Biochemist: The target is a DUF7674 domain-containing protein from Bacteroidota, with this sequence: MRNQVKTASSKAIQFAEITKNLIRKGNIARAKRCLGIAEQMLKSGNAETKNAISNIYVFSVSTFMEIHKCTIANLFPPMLRKEYIAQVNASGV

The starting minibinder is: SPEREREIARVIELIEENQKLFIKLVVLHADAMKTDKPLAKAVGKIVNALGKIVRKLRKRLRELYAQ

Modelled complex:
């Protein structure tokens, strides 16, 4: 199987889908571990990685959590939660 | 109420449809930044506009859930 160019964006899409599937299955422990990895990528990744985590991963996972009434405050580590709050306030009208 | 439930379902459908497009455009924007800066600028404006639409829909969903 031939891989196309793997981008931070494509990795973030796949990682968001993995995290959402774990939540759907009720595997909250593994979902939290995925969120912790994303936290570290947002904290210490390069600019491309940070942008992908913010604009794709956090945006996609938080959308899923809102639709399914998951408690984001209990699941999101501090930097992901700060990013989520910033995104919510950006719609700001 | 049945009307509220129908509105919730419609808002969720709109969120999911628009978020799929938003993510595709974020990917296109990231690629364009590397190869075609005028295209990246144009796509970036669309990404911002669509992001605002999705965020407004999510705000509406939160309001409906709070009723």
């Amino acid at each position: 199987m031939r891989n196309q160019v793997k981008t931070a964006s494509s990795k973030a899409i796949q990682f968001a889908e993995i995290t959402k599937n774990l939540i759907r299955k009720g595997n909250i422990a593994r979902a939290k571990r995925c969120l912790g990895i994303a936290e570290q990528m947002l904290k210490s990744g390069n600019a491309e990685t940070k942008n992908a985590i913010s604009n794709i991963y956090v945006f996609s996972v938080s959308t899923f959590m809102e639709i399914h009434k998951c408690t984001i405050a209990n699941l999101f580590p501090p930097m992901l939660r700060k990013e989520y709050i910033a995104q919510v306030n950006a719609s700001g009208v | 109420s049945p009307e509220r439930e129908r509105e919730i379902a419609r808002v969720i459908e709109l969120i999911e449809e628009n978020q799929k497009l938003f993510i595709k455009l974020v990917v296109l924007h990231a690629d364009a930044m590397k190869t075609d800066k005028p295209l990246a600028k144009a796509v970036g404006k669309i990404v911002n506009a669509l992001g605002k639409i999705v965020r407004k829909l999510r705000k509406r969903l939160r309001e409906l859930y709070a009723q």

Structural biologist: All structures and binding changes here are computed predictions, not measurements.

Biochemist: What does E16L/F22W/R55P do to the binder?

Structural biologist: That mutant is predicted to bind far worse, so the start remains the working design. In the binder's first helix, Leu16 gains packing against target Ile67, while Trp22 keeps target Phe59 and hydrogen-bonds to the target's Asn55 backbone. In the second, Pro55 trades target Ser91 for Ala90. Proline may disrupt that helix, though its effect isn't isolated.

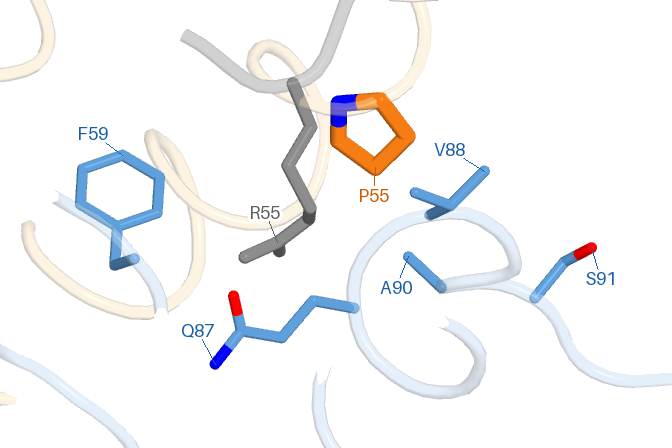
R55P near target Phe59, Gln87, Val88, Ala90 and Ser91, with the old side chain gray, the new orange and target residues blue. In every panel, a dashed line is a polar contact in that particular model; the discussion ignores those that don't recur across predictions.

Biochemist: What about Y65I?

Structural biologist: Predicted binding is much worse. Near the second helix's end, Tyr65 rests against target Lys69 and hydrogen-bonds to the target's Ile67 backbone. Isoleucine keeps the packing but has no hydroxyl for that bond, which probably explains the loss.

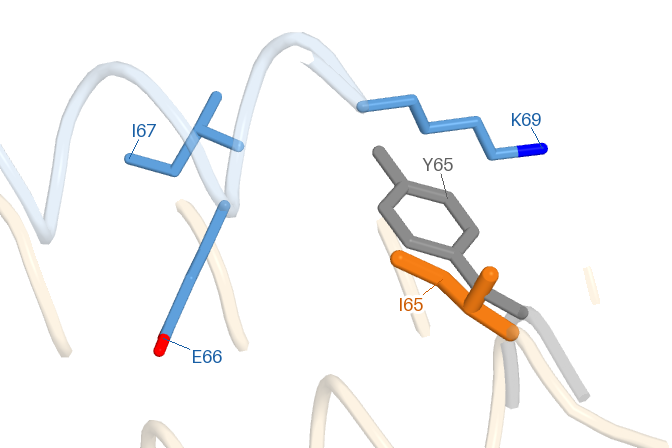
Y65I beside target Glu66, Ile67 and Lys69.

Biochemist: And I23L, in the first helix?

Structural biologist: It is predicted to bind better and becomes the working design. Both isomers contact target Ile13, but the surroundings adjust. Target Phe59 exchanges binder Gln19 for Arg55 and gains a backbone hydrogen bond from binder Arg58, while binder Lys34 loses its salt bridge to target Glu48. Leucine's different branching may let the helices settle more favorably.

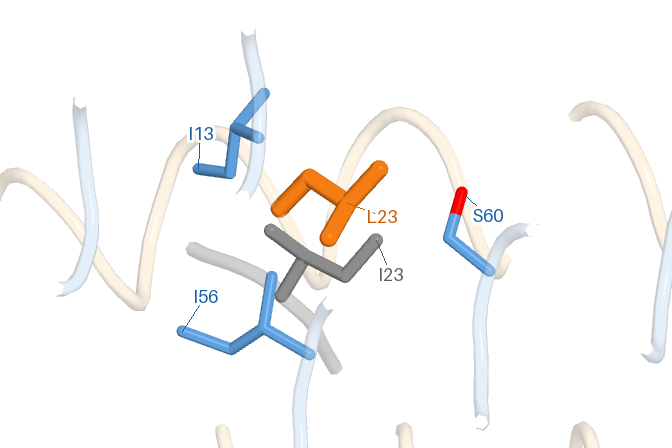
I23L with target Ile13, Ile56 and Ser60.

Biochemist: How does Q19A fare?

Structural biologist: Predicted binding is about the same, so it isn't kept. Gln19 packs against and hydrogen-bonds to target Thr63, whereas alanine meets target Phe59. Binder Leu23 also moves from target Ile13 to Ile56 and Phe59. New hydrophobic contacts may offset those lost.

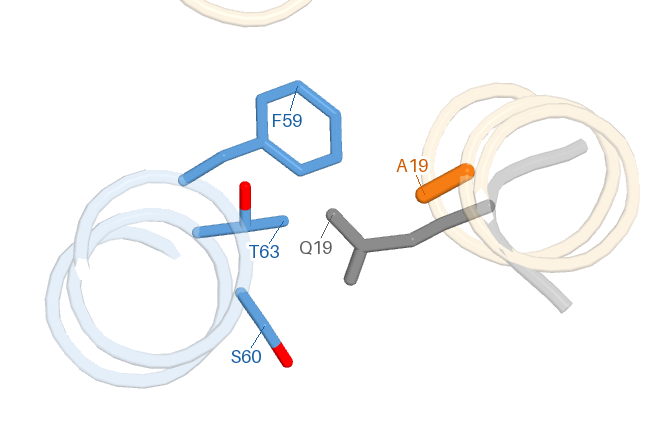
Q19A with target Phe59, Ser60 and Thr63.

Biochemist: And the combination Q19A/F22K/A30P?

Structural biologist: It is expected to bind about as well as the working design, which stays. Ala19 again swaps target Thr63 for Phe59, and Lys22 lies against that ring as Phe22 did, presumably through its methylene groups. Pro30 gives up only a marginal contact with target Thr7.

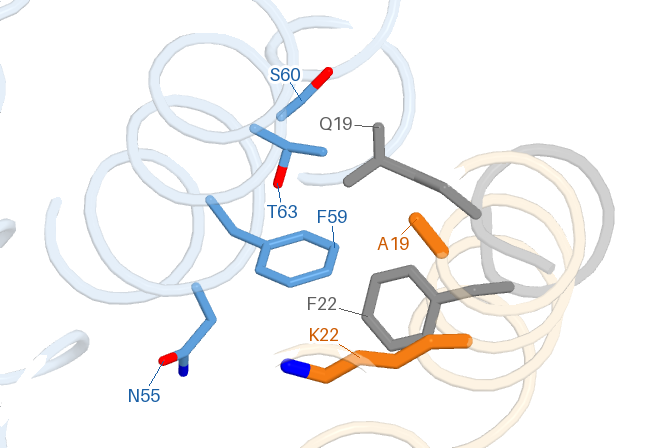
Q19A/F22K near target Asn55, Phe59, Ser60 and Thr63.

Biochemist: What happens with I15E?

Structural biologist: The mutant is predicted to bind far worse. Ile15, in the first helix, only grazes target Thr63 and Ile67. A charge may be costly beside that partly hydrophobic surface, but the mutant cannot be placed reliably on the target, so its contacts are unknown.

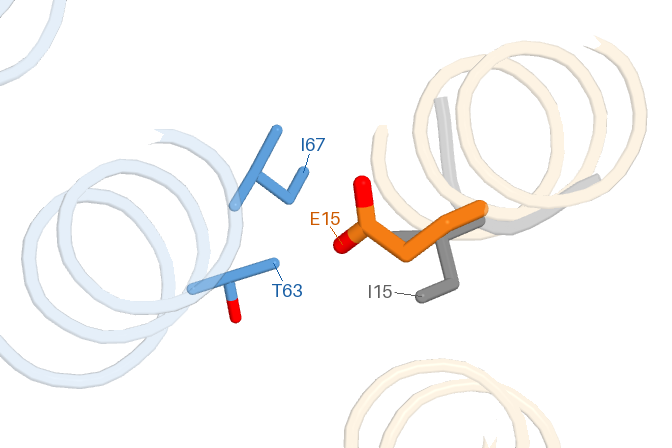
I15E beside target Thr63 and Ile67.

Biochemist: What does R55W give?

Structural biologist: No real change in predicted binding. Arginine already contacts target Phe59 and Ser91, and the broad indole adds Gln87 and Val88. Binder Arg62 loses its own contact with that valine, so the changes may cancel. Arginine stays.

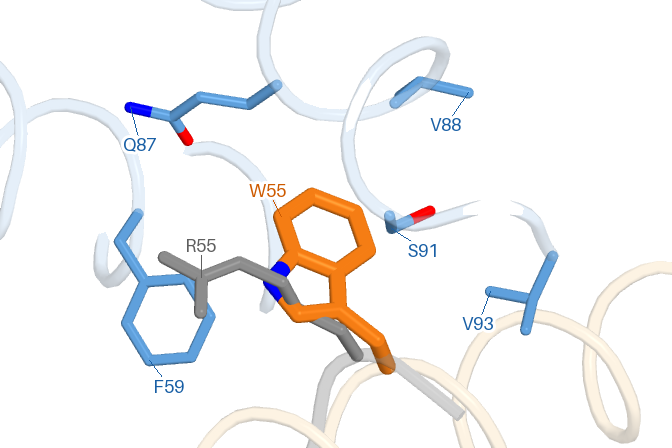
R55W among target Phe59, Gln87, Val88, Ser91 and Val93.

Biochemist: How about V27Y/R55I/Y65Q?

Structural biologist: Much worse binding is predicted. Tyr27 reaches target Ser10 and Ile13, where valine only brushed the latter. Ile55 keeps target Phe59 but loses Ser91. Gln65 retains target Lys69 without the bond to Ile67, and binder Leu61 leaves that isoleucine too. Given Y65I, losing Tyr65 is a likely cause, though the others may contribute.

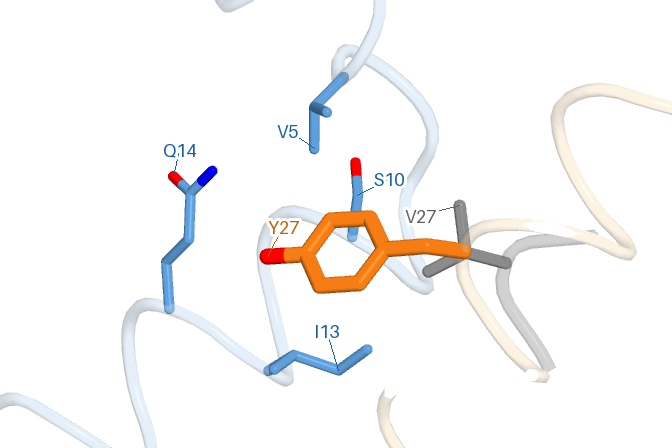
V27Y with target Val5, Ser10, Ile13 and Gln14.

Biochemist: And R55A?

Structural biologist: Predicted binding holds roughly level, and the working design stands. Alanine loses arginine's packing against target Phe59 and scarcely reaches Ser91. Since tryptophan is also tolerated, this side chain seems to contribute little.

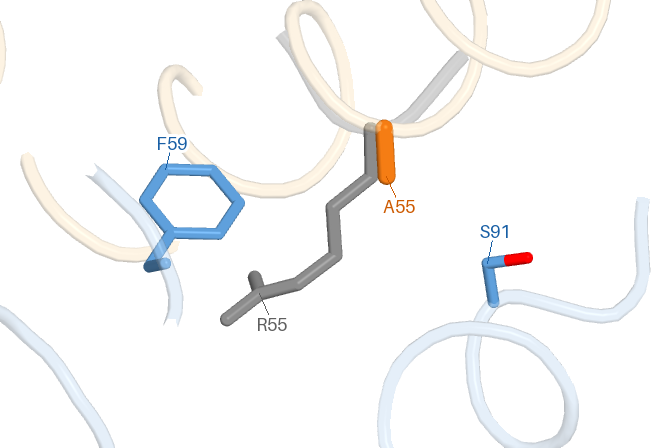
R55A beside target Phe59 and Ser91.

Biochemist: What does F22W do alone?

Structural biologist: It leaves predicted binding essentially unchanged and isn't adopted. The larger ring keeps target Phe59 and adds Ile56, apparently without benefit. This suggests tryptophan alone wasn't the first mutant's problem, although the background differs.

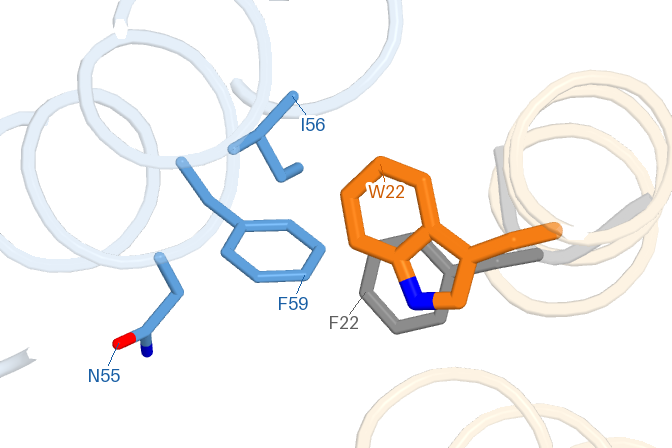
F22W with target Asn55, Ile56 and Phe59.

Biochemist: And F22K alone?

Structural biologist: This one is predicted to bind better, and it joins Leu23 in the working design. Phenylalanine sat against target Phe59, while lysine only skims it and Asn55. Binder Gln19 moves from target Thr63 onto Phe59. An aromatic ring seems unnecessary at 22, but the contacts don't clearly explain the gain.

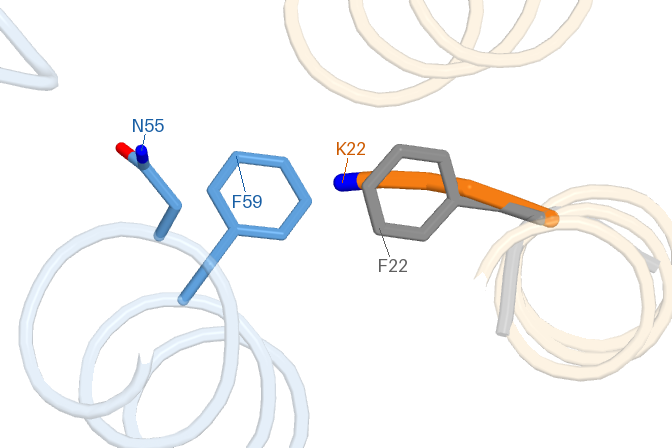
F22K beside target Asn55 and Phe59.

Biochemist: What comes of Q19A/K22F/L23I?

Structural biologist: It is predicted to roughly match the working design, so nothing carries forward. All three new side chains meet target Phe59, Ile23 keeps target Ile13, and binder Lys34 regains its salt bridge. This mutant is simply the start plus Q19A, yet it rivals an improved design, suggesting alanine helps alongside Ile23.

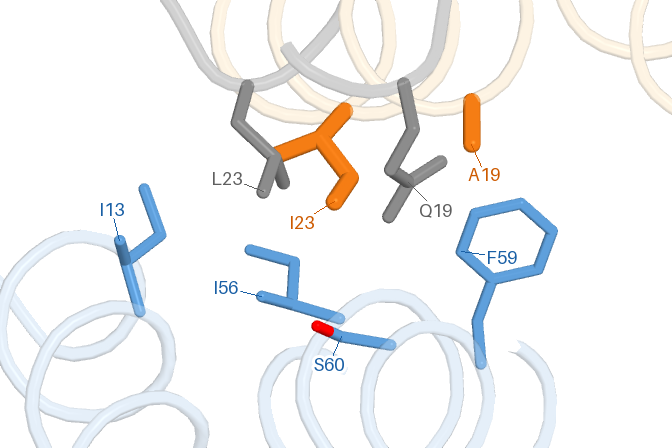
Q19A/L23I near target Ile13, Ile56, Phe59 and Ser60.

Biochemist: How does K34L/V54R/K56E compare?

Structural biologist: It is expected to bind far worse, and no dependable arrangement of the complex emerges. Neither lysine has a stable target contact in the working design, whereas Val54, in the second helix, sits against target Phe59. A long, charged arginine could disrupt that packing, but the three effects can't be separated.

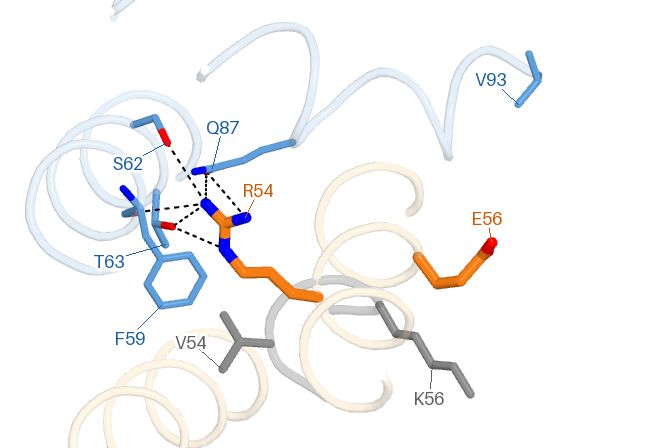
V54R/K56E with target Phe59, Ser62, Thr63, Gln87 and Val93.

Biochemist: What about L23I by itself?

Structural biologist: The prediction is for much worse binding, so leucine stays. Isoleucine keeps target Ile13 and adds Phe59, while binder Gln19 returns to target Thr63 and binder Arg55 leaves target Phe59 and Ser91. R55A tolerates similar losses, so they are a weak explanation. Ile23 may instead pair poorly with Gln19, one helical turn away.

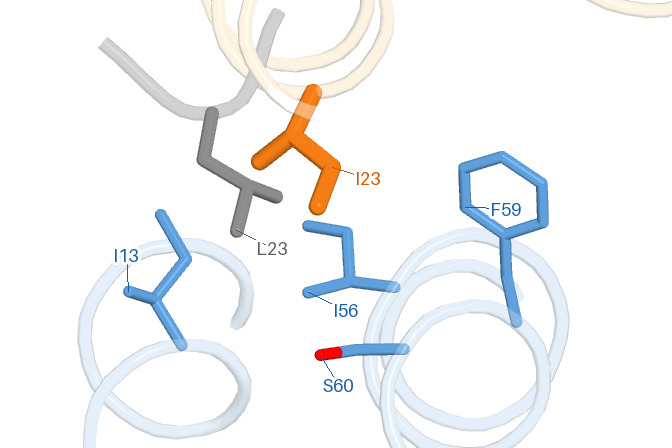
L23I with target Ile13, Ile56, Phe59 and Ser60.

Biochemist: And Q19F?

Structural biologist: That mutant is predicted to bind worse. Phenylalanine retains glutamine's contact with target Phe59 and adds Ser60. Despite the extra contact, a rigid ring may be too bulky for a site that accepts alanine.

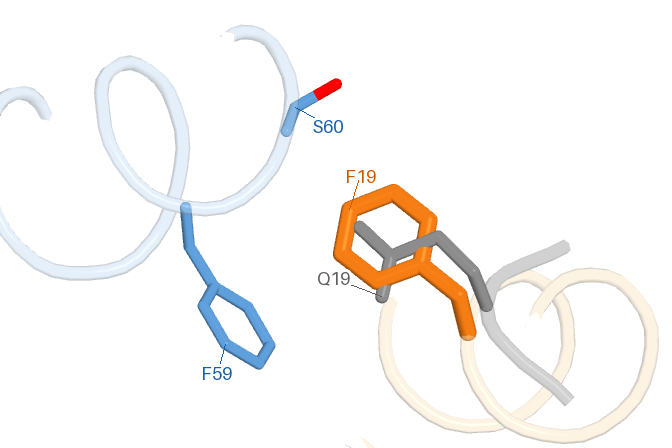
Q19F beside target Phe59 and Ser60.

Biochemist: What happens with Q19A/L23I/L25Y?

Structural biologist: It is predicted to bind better and becomes the working design. Ala19 keeps target Phe59, Ile23 spans target Ile13 and Phe59, and position 25 has no consistent target contact before or after. The binder shifts, bringing its Lys22 against target Phe59, its Val27 against target Ser9, and its Lys34 into a salt bridge with target Glu48. Alanine may make room for this fit, but no single substitution can take the credit.

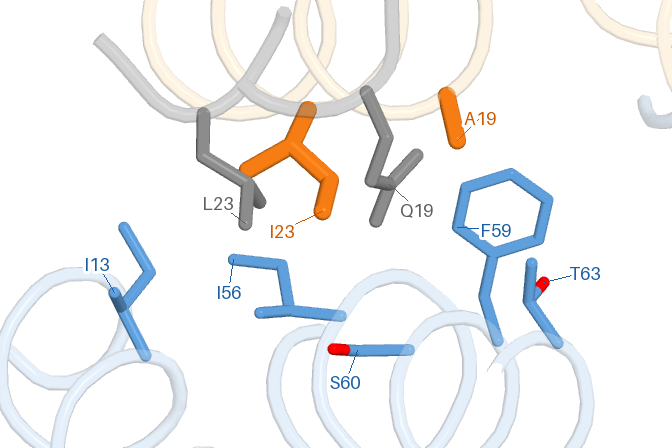
Q19A/L23I among target Ile13, Ile56, Phe59, Ser60 and Thr63.

Biochemist: And N48Q, in the second helix?

Structural biologist: Predicted binding hardly moves, so Asn48 stays. Asparagine touches target Val93 and hydrogen-bonds to its backbone, while the longer glutamine makes no lasting contact. That bond to the target's last residue appears dispensable.

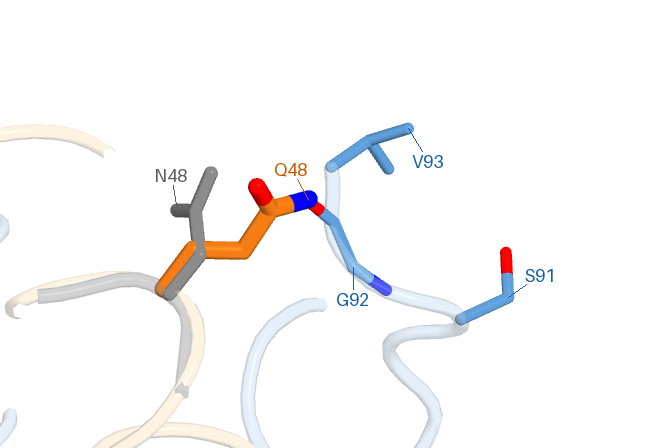
N48Q near target Ser91, Gly92 and Val93.

Biochemist: Which design is best overall?

Structural biologist: The one carrying Q19A/F22K/L25Y relative to the start. It is predicted to bind far better than the start, with a confidently modelled interface. Its sequence is: SPEREREIARVIELIEENAKLKIKYVVLHADAMKTDKPLAKAVGKIVNALGKIVRKLRKRLRELYAQ

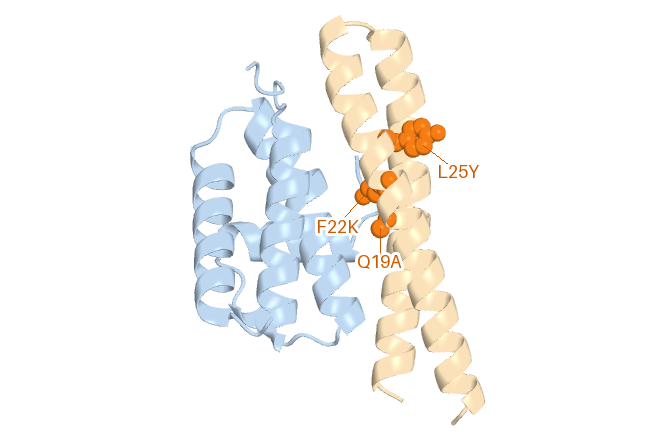
The final complex, with the target pale blue, the binder pale orange and the Q19A/F22K/L25Y side chains as orange spheres.

Biochemist: So what does this target want from a binder?

Structural biologist: The predictions favor compact hydrophobic side chains around target Phe59, supplied by binder Ala19, Ile23 and Val54, with flexible Lys22 alongside and Val26 against target Ile56. Binder positions 19 and 23 are best chosen together: leucine is preferred with Gln19, while isoleucine does well with Ala19.

Further along, binder Ile12, Leu61 and Tyr65 surround target Ile67, and the tyrosine's hydrogen bond to the backbone looks especially valuable. Binder Arg58 and Arg62 form salt bridges with target Glu66, and Arg58 also hydrogen-bonds to target Ser62 and Thr63, though no mutant tests those arginines.

The predictions argue against replacing binder Tyr65, or placing glutamate at 15 or phenylalanine at 19. Arginine at 54 and proline at 55 are suspect too, though seen only in combinations. Tryptophan at 22 or 55 adds contacts without improving predicted binding, so fit among neighboring side chains appears to matter more than bulk.